# Side-chain swaps in a minibinder against an MmcQ/YjbR family protein

Our target is an MmcQ/YjbR family DNA-binding protein from Actinomycetota.

Here is its sequence: MTDTRAPPRPNDENDVVLGTAIETRIRQLALSFPETYEDHPWGDFPVFKVGANKVFAWLTVEPKAVQLTLKLTAEEREVAHLLPYVSVARYVGRYGWITATVTDEETLTAALEWLRESYWLKAPASVREAAWV

And here is the minibinder we start from: MDEAVREIVEDLRRNGTSREKLRVIKLLLLEEATPGLIAALEEVAEEMDPDSRRLARRFIRRVQ

Structure prediction before any mutation:
Amino acid sequence: MTDTRAPPRPNDENDVVLGTAIETRIRQLALSFPETYEDHPWGDFPVFKVGANKVFAWLTVEPKAVQLTLKLTAEEREVAHLLPYVSVARYVGRYGWITATVTDEETLTAALEWLRESYWLKAPASVREAAWV
Amino acid sequence: MDEAVREIVEDLRRNGTSREKLRVIKLLLLEEATPGLIAALEEVAEEMDPDSRRLARRFIRRVQ
């Protein structure tokens, strides 16, 4: 009789990353930043905001991916666009937004770093100063 | 109206299906819902088929 409470085996890690799992990881970090909150202005996808009403990210979930849109500095954008999973946000790209297709731990690690950068760019200086010295 | 906004609105008018235009309207409103952008998007909505126009106007109204 196999015990259903046996410890996870080393290969119990999911080789297929679900978009909802990726979304959860992104949401956790986005909401960990000072003065952030989640909004659903259209009722269908989450928009992450800081302070009064500054948007620093939004995402849409696919079965095995998340399309994460966030803002980077010009220097960071140039580097990000060298990567095959980054595209210009077609209509808002001129304002510094990029879209990352997040599918696995490698792309997620990069996206989480960019999420932090986007937060810093959009957060009011008073919020940043209060959050850290 | 901001020149960058004008260029985006002109591109939107020339290109895309109604579905694509509706998606872009939602995204532009997230970036900044200034009175100038809202007025320009209302003009785009007027040019759309009735069902799409109603959706576009709903998106515009929800931004405030």

Every structure and every effect on binding that follows is computed, and none is measured.

## L55I

We begin in helix 4 of the binder with L55I, and the modelled interaction gets weaker. Leu55 has no lasting contact with the target, yet with isoleucine there, the binder cannot be placed reliably. Isoleucine branches closer to the backbone than leucine does, which can alter how a helix packs, but the contacts themselves offer no explanation. The starting design remains the current lead.

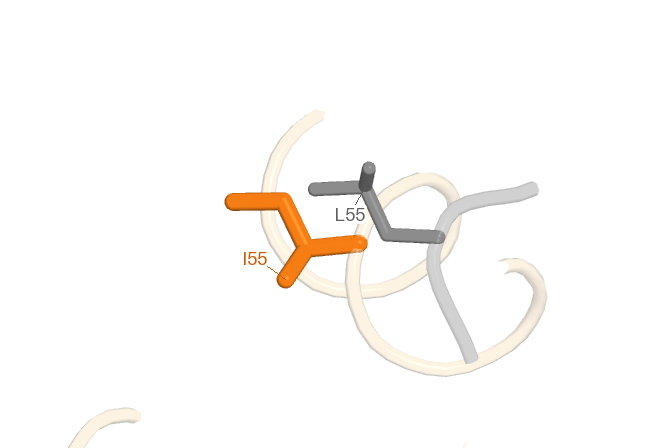
L55I, with the old side chain in gray and the new in orange; target residues, blue in these close-ups, are here too distant to be drawn. Dashes in these pictures mark polar contacts in a single prediction; the discussion ignores those that don't recur across predictions.

## E31D/F59I

This mutant pairs E31D in helix 2 with F59I in helix 4, and predicted binding is essentially unchanged. The binder's Glu31 rests against target Tyr95 and Trp97 and hydrogen-bonds to the tryptophan. The shorter Asp31 keeps its hold on Trp97, gives up Tyr95, and forms salt bridges with target Lys71 and Lys122.

Meanwhile, binder Ile59 touches target Trp42 as the phenylalanine did, while binder Leu30 loses touch with that ring. Gains and losses may cancel, though we cannot separate the swaps. We keep neither.

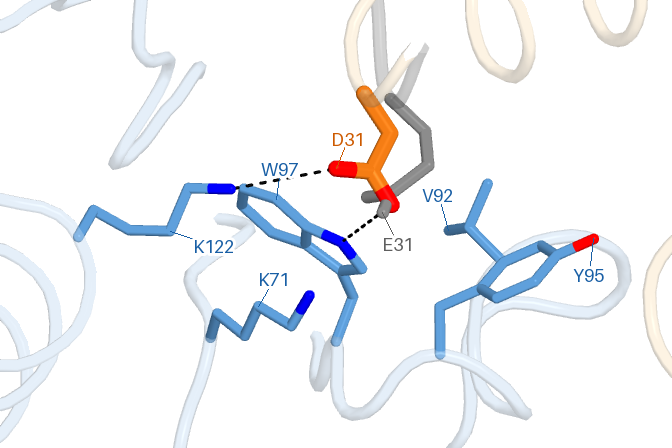
E31D among target Lys71, Val92, Tyr95, Trp97 and Lys122.

## L30V

L30V, in helix 2, is predicted to impair binding. The binder's Leu30 lies against a hydrophobic group of target residues, Trp42, Val47 and Trp58, and with valine no dependable arrangement of the complex emerges. Valine is shorter and less comfortable in a helix, so it plausibly gives up leucine's reach and offers nothing in exchange. We stay with the starting design.

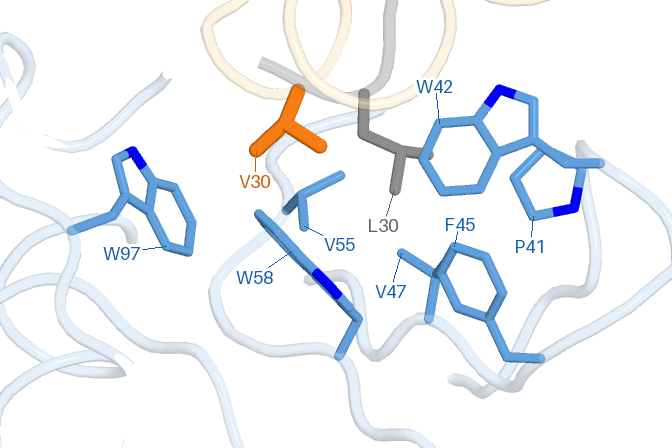
L30V, with target residues including Trp42, Phe45, Val47 and Trp58.

## L30E

At the same position, L30E is predicted to stabilize the complex. Binder Glu30 trades leucine's hydrophobic contacts for a salt bridge with target Lys122, and the binder shifts on the target. Target Arg94 now pairs with binder Asp2 instead of Glu7, and target Asp44 with binder Arg19 instead of Lys26. Binder Leu22 also comes to rest on target Trp42.

A long acidic side chain seems well suited to reaching that lysine, although the rearrangement may supply part of the gain. This mutant becomes the current lead.

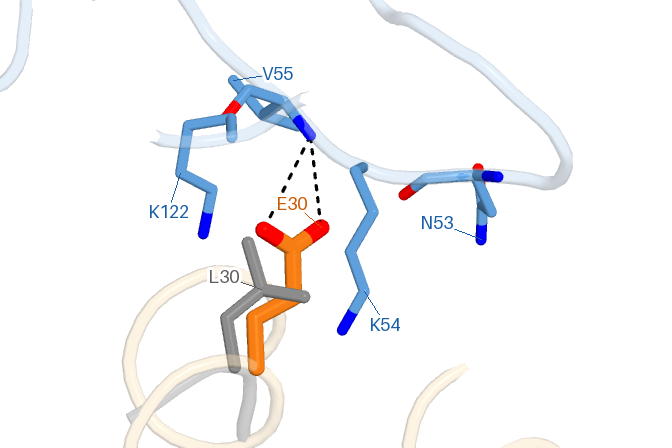
L30E near target Asn53, Lys54, Val55 and Lys122, with the old binder superimposed on the new pose.

## E30T

Now we turn that glutamate into threonine, E30T, and the result is inferior by the score. The salt bridge disappears, and binder Thr30 only grazes target Asn53, Lys54 and Lys122. One helical turn away, binder Lys26 picks up a salt bridge with target Asp39, but loses its contact with target Val55 and its hydrogen bond to the backbone of Asn53. Polarity alone apparently cannot replace length and negative charge, so Glu30 stays.

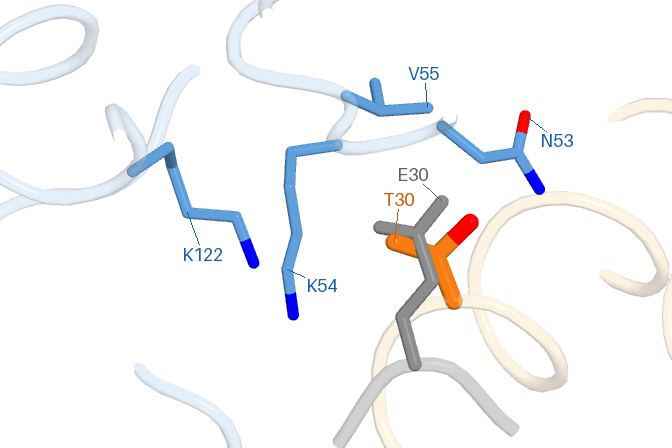
E30T beside target Asn53, Lys54, Val55 and Lys122.

## L27I

With L27I, also in helix 2, the modelled interaction gets stronger. Leucine and isoleucine both nestle among the same target residues, Val55, Trp58, Val92 and Trp97, while binder Glu30 gains a contact with target Lys54. Since the two side chains are hydrophobic isomers, the likely difference is shape: isoleucine may fit this patch of valines and aromatic rings more snugly. We carry Ile27 forward alongside Glu30.

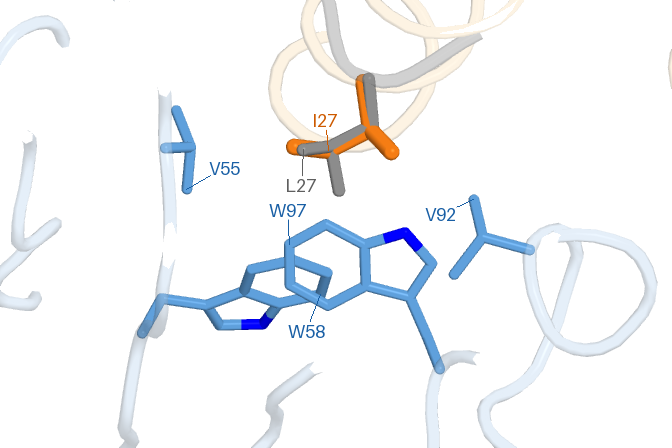
L27I among target Val55, Trp58, Val92 and Trp97.

## E20R

E20R reverses a charge in helix 2 and is predicted to impair binding severely. In the current lead, binder Glu20 forms a salt bridge with target Arg90 and leans on Tyr91. With arginine in its place, the binder's position becomes uncertain. A reasonable reading is that we have replaced an attraction with two positive charges facing each other. We keep Glu20.

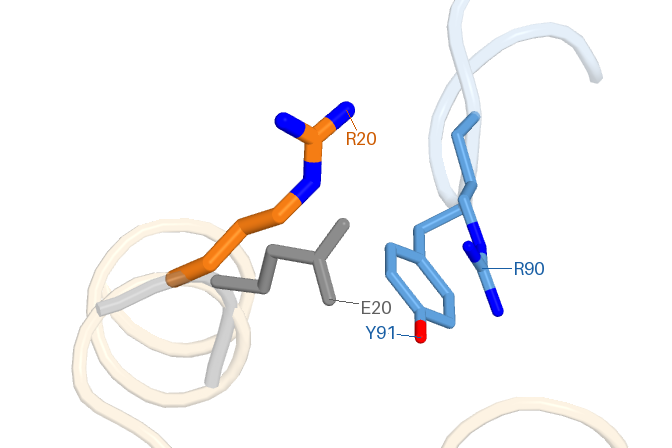
E20R next to target Arg90 and Tyr91.

## E31A

Trimming binder Glu31 to alanine, E31A, makes the modelled interaction much weaker. In the current lead, this glutamate forms salt bridges with target Lys71 and Lys122, hydrogen-bonds to Trp97 and lies against Tyr95. The alanine mutant yields no trustworthy bound structure.

Recall that aspartate was tolerated here, albeit in the starting design and with a second swap. Together, these results suggest that the carboxylate is what matters. Glu31 stays.

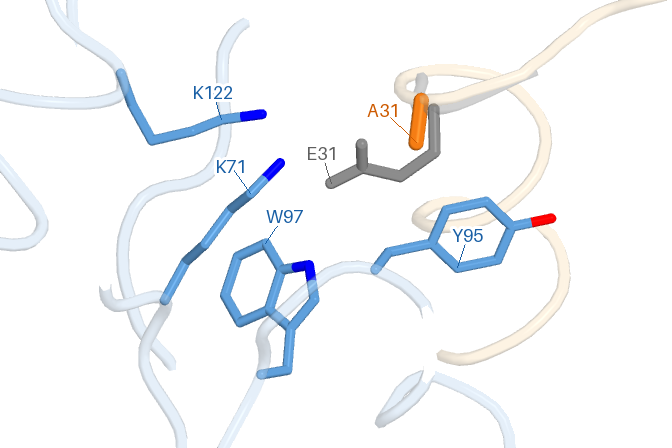
E31A, overlaid on the earlier design's pose, with target Lys71, Tyr95, Trp97 and Lys122.

## L12Q

Over in helix 1, L12Q is predicted to destabilize the complex greatly. Binder Leu12 sits against target Tyr91, and once it becomes glutamine, we can no longer say with confidence where the binder docks. Glutamine is of broadly similar size but ends in a polar amide, which probably makes a poorer cover for the tyrosine ring. The current lead is unchanged.

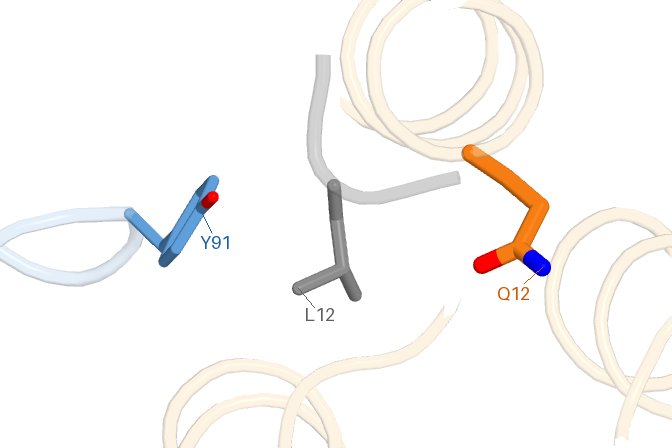
L12Q, overlaid on the earlier design's pose, beside target Tyr91.

## I27T

Back in helix 2, I27T is inferior by the score. Where binder Ile27 reaches target Val55, Trp58, Val92 and Trp97, threonine retains only Val92 and Trp97. It shares isoleucine's branching near the backbone, but it is smaller and carries a hydroxyl. We can infer that branching alone is not enough, and that this patch also favors nonpolar bulk. We hold on to Ile27.

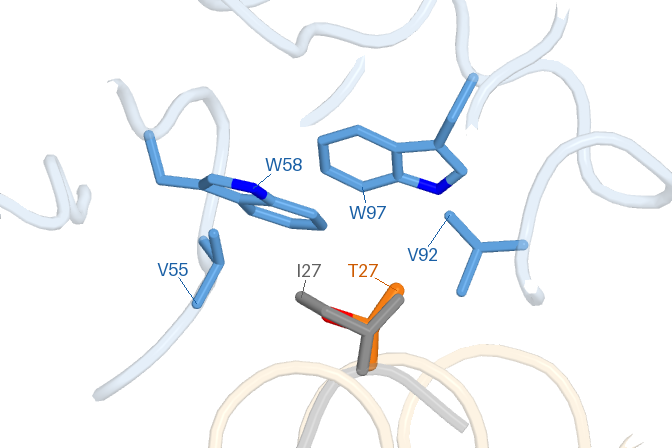
I27T with target Val55, Trp58, Val92 and Trp97.

## E20A

With E20A, the modelled interaction gets far weaker. Binder Ala20 makes no consistent contact with the target, so both the salt bridge to Arg90 and the contact with Tyr91 are gone. Compare this with the arginine mutant: alanine brings no repulsion, and the penalty is still large. That points to a real contribution from the glutamate in the model, and it remains in the current lead.

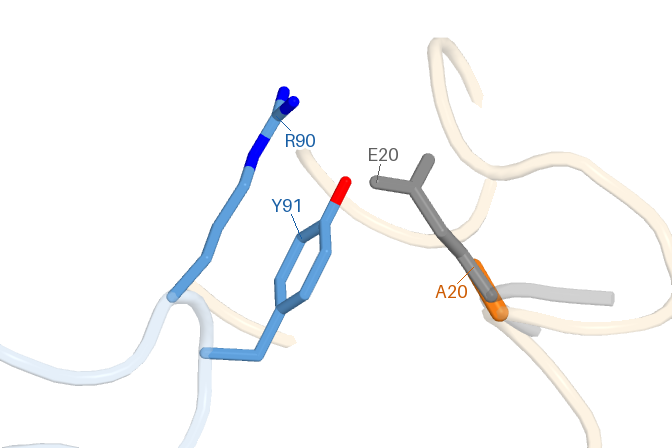
E20A next to target Arg90 and Tyr91.

## E30I

E30I puts a hydrophobic residue at binder position 30 and is predicted to impair binding sharply. By now, Glu30 touches target Lys54 and Val55, hydrogen-bonds to the Val55 backbone and pairs with Lys122. Isoleucine can form neither polar interaction, and the mutant has no well-defined placement.

Leucine, threonine and isoleucine have each fallen short of glutamate, and valine fell short of leucine. A carboxylate on a long arm appears to suit this spot, and we keep it.

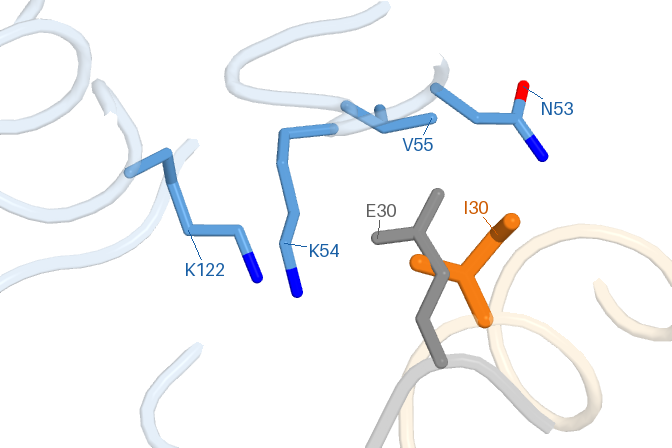
E30I beside target Asn53, Lys54, Val55 and Lys122.

## L55I with Ile27 and Glu30 in place

We make L55I again, now on the current lead, and it is predicted to improve binding. In the starting design, binder Leu55 had no regular partner on the target. Here it touches target Trp42, as does the isoleucine that replaces it.

That shared contact does not tell us why isoleucine is preferred. Perhaps the binder's earlier shift brought this position to where its shape matters against the ring. Notice that the same swap has opposite outcomes in two backgrounds. Ile55 joins the current lead.

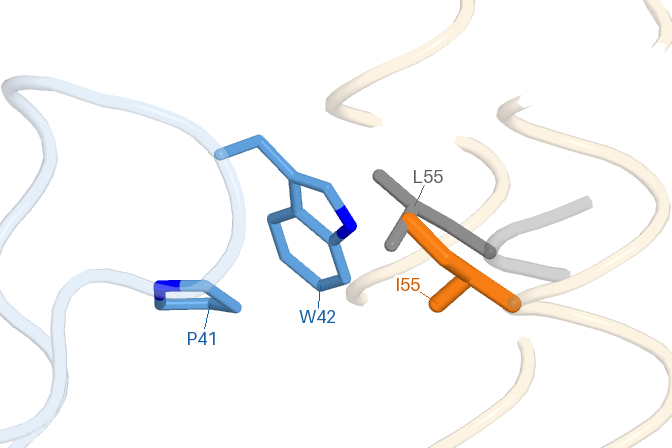
L55I near target Pro41 and Trp42.

## R23K

R23K preserves a positive charge in helix 2, and it is predicted to destabilize the complex. Binder Arg23 lies along target Trp58, while lysine touches both Trp58 and Phe45, so lost partners do not account for the result. Arginine's flat guanidinium group may suit a tryptophan ring better than lysine's compact amine, but that is conjecture. Arg23 stays.

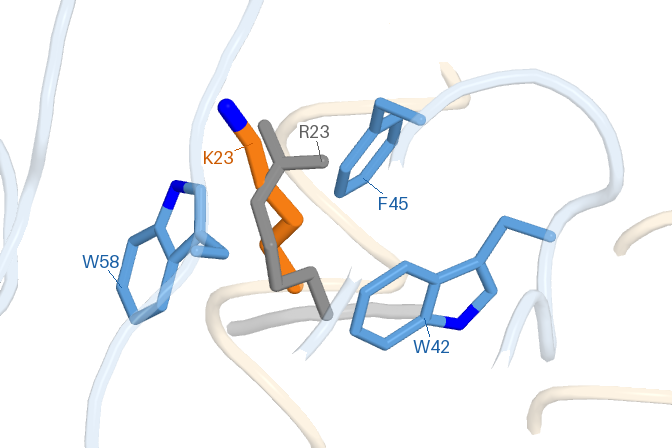
R23K among target Trp42, Phe45 and Trp58.

## V24A/F59N

Combining V24A in helix 2 with F59N in helix 4 gives a mutant that is superior by the score. Binder Ala24 still meets target Tyr91, as valine did, whereas Asn59 lets go of the contact that Phe59 made with target Trp42. Elsewhere, binder Glu20 regains its contact with target Tyr91, binder Lys26 settles against target Trp42, and binder Leu28 reaches target Val92.

Smaller side chains may let helix 2 sit closer, but we cannot credit either swap alone. Both go into the current lead.

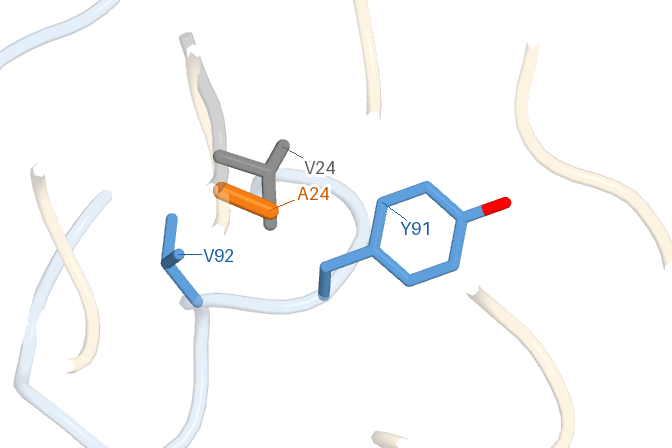
V24A beside target Tyr91 and Val92.

## L12K

L12K places a charge in helix 1, and the modelled interaction becomes much weaker. Binder Leu12 rests on target Tyr91, whereas the lysine mutant finds no convincing way to dock. As with glutamine, a polar tip seems a poor substitute for leucine against that ring, and nearby target Arg90 may also repel the lysine. We keep Leu12.

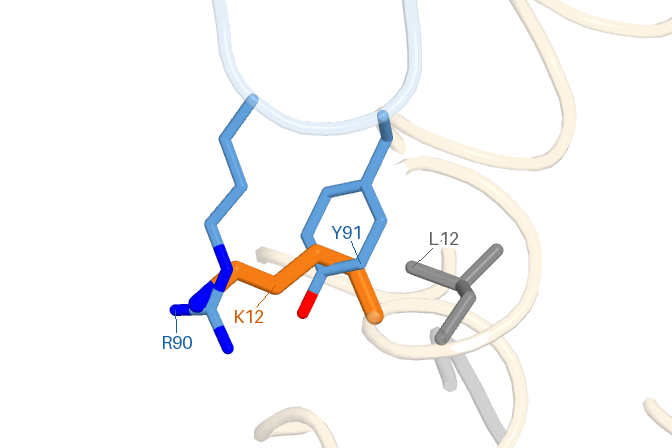
L12K, overlaid on the earlier design's pose, with target Arg90 and Tyr91.

## V24A/L27I/L30E/L55I/F59N and what the target wants

The best design of the series carries V24A/L27I/L30E/L55I/F59N. It is far superior to the start by the score, and its interface is predicted with confidence.

Here is its sequence: MDEAVREIVEDLRRNGTSREKLRAIKILLEEEATPGLIAALEEVAEEMDPDSRRIARRNIRRVQ

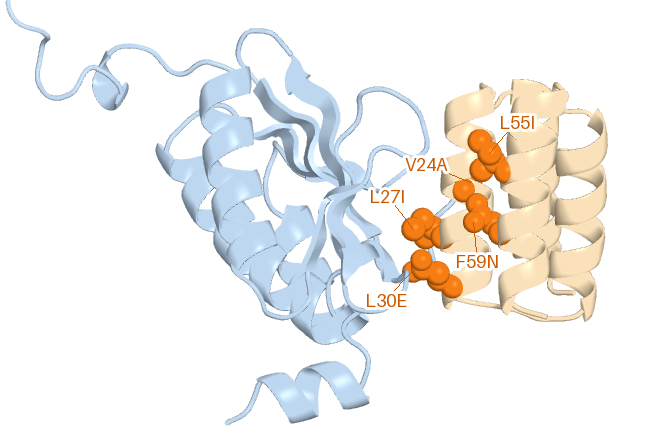
The whole final complex, with the target in pale blue, the binder in pale orange and the side chains that differ from the start as orange spheres.

So what does this target want? The predictions favor an interface carried by binder helix 2, with a hydrophobic center and acidic anchors on either side. At the center, position 27 does best with isoleucine, against target Val55, Trp58, Val92 and Trp97. On one side, binder Glu20 pairs with target Arg90. On the other, binder Glu30 and Glu31 engage target Lys122, with Glu31 also reaching Lys71, and they hydrogen-bond to the target's Val55 backbone and Trp97, respectively.

Around that core, the predictions favor covering the target's aromatic rings: binder Leu12 on Tyr91, binder Arg23 on Trp42 and Trp58, and isoleucine at binder position 55 once it can reach Trp42. Alanine at binder position 24 and asparagine at 59 are favored as a pair, so an aromatic residue at 59 appears dispensable.

The predictions argue against removing the acid at binder position 20, 30 or 31, putting a polar or charged side chain at 12, using a small polar residue at 27, and substituting lysine for arginine at 23.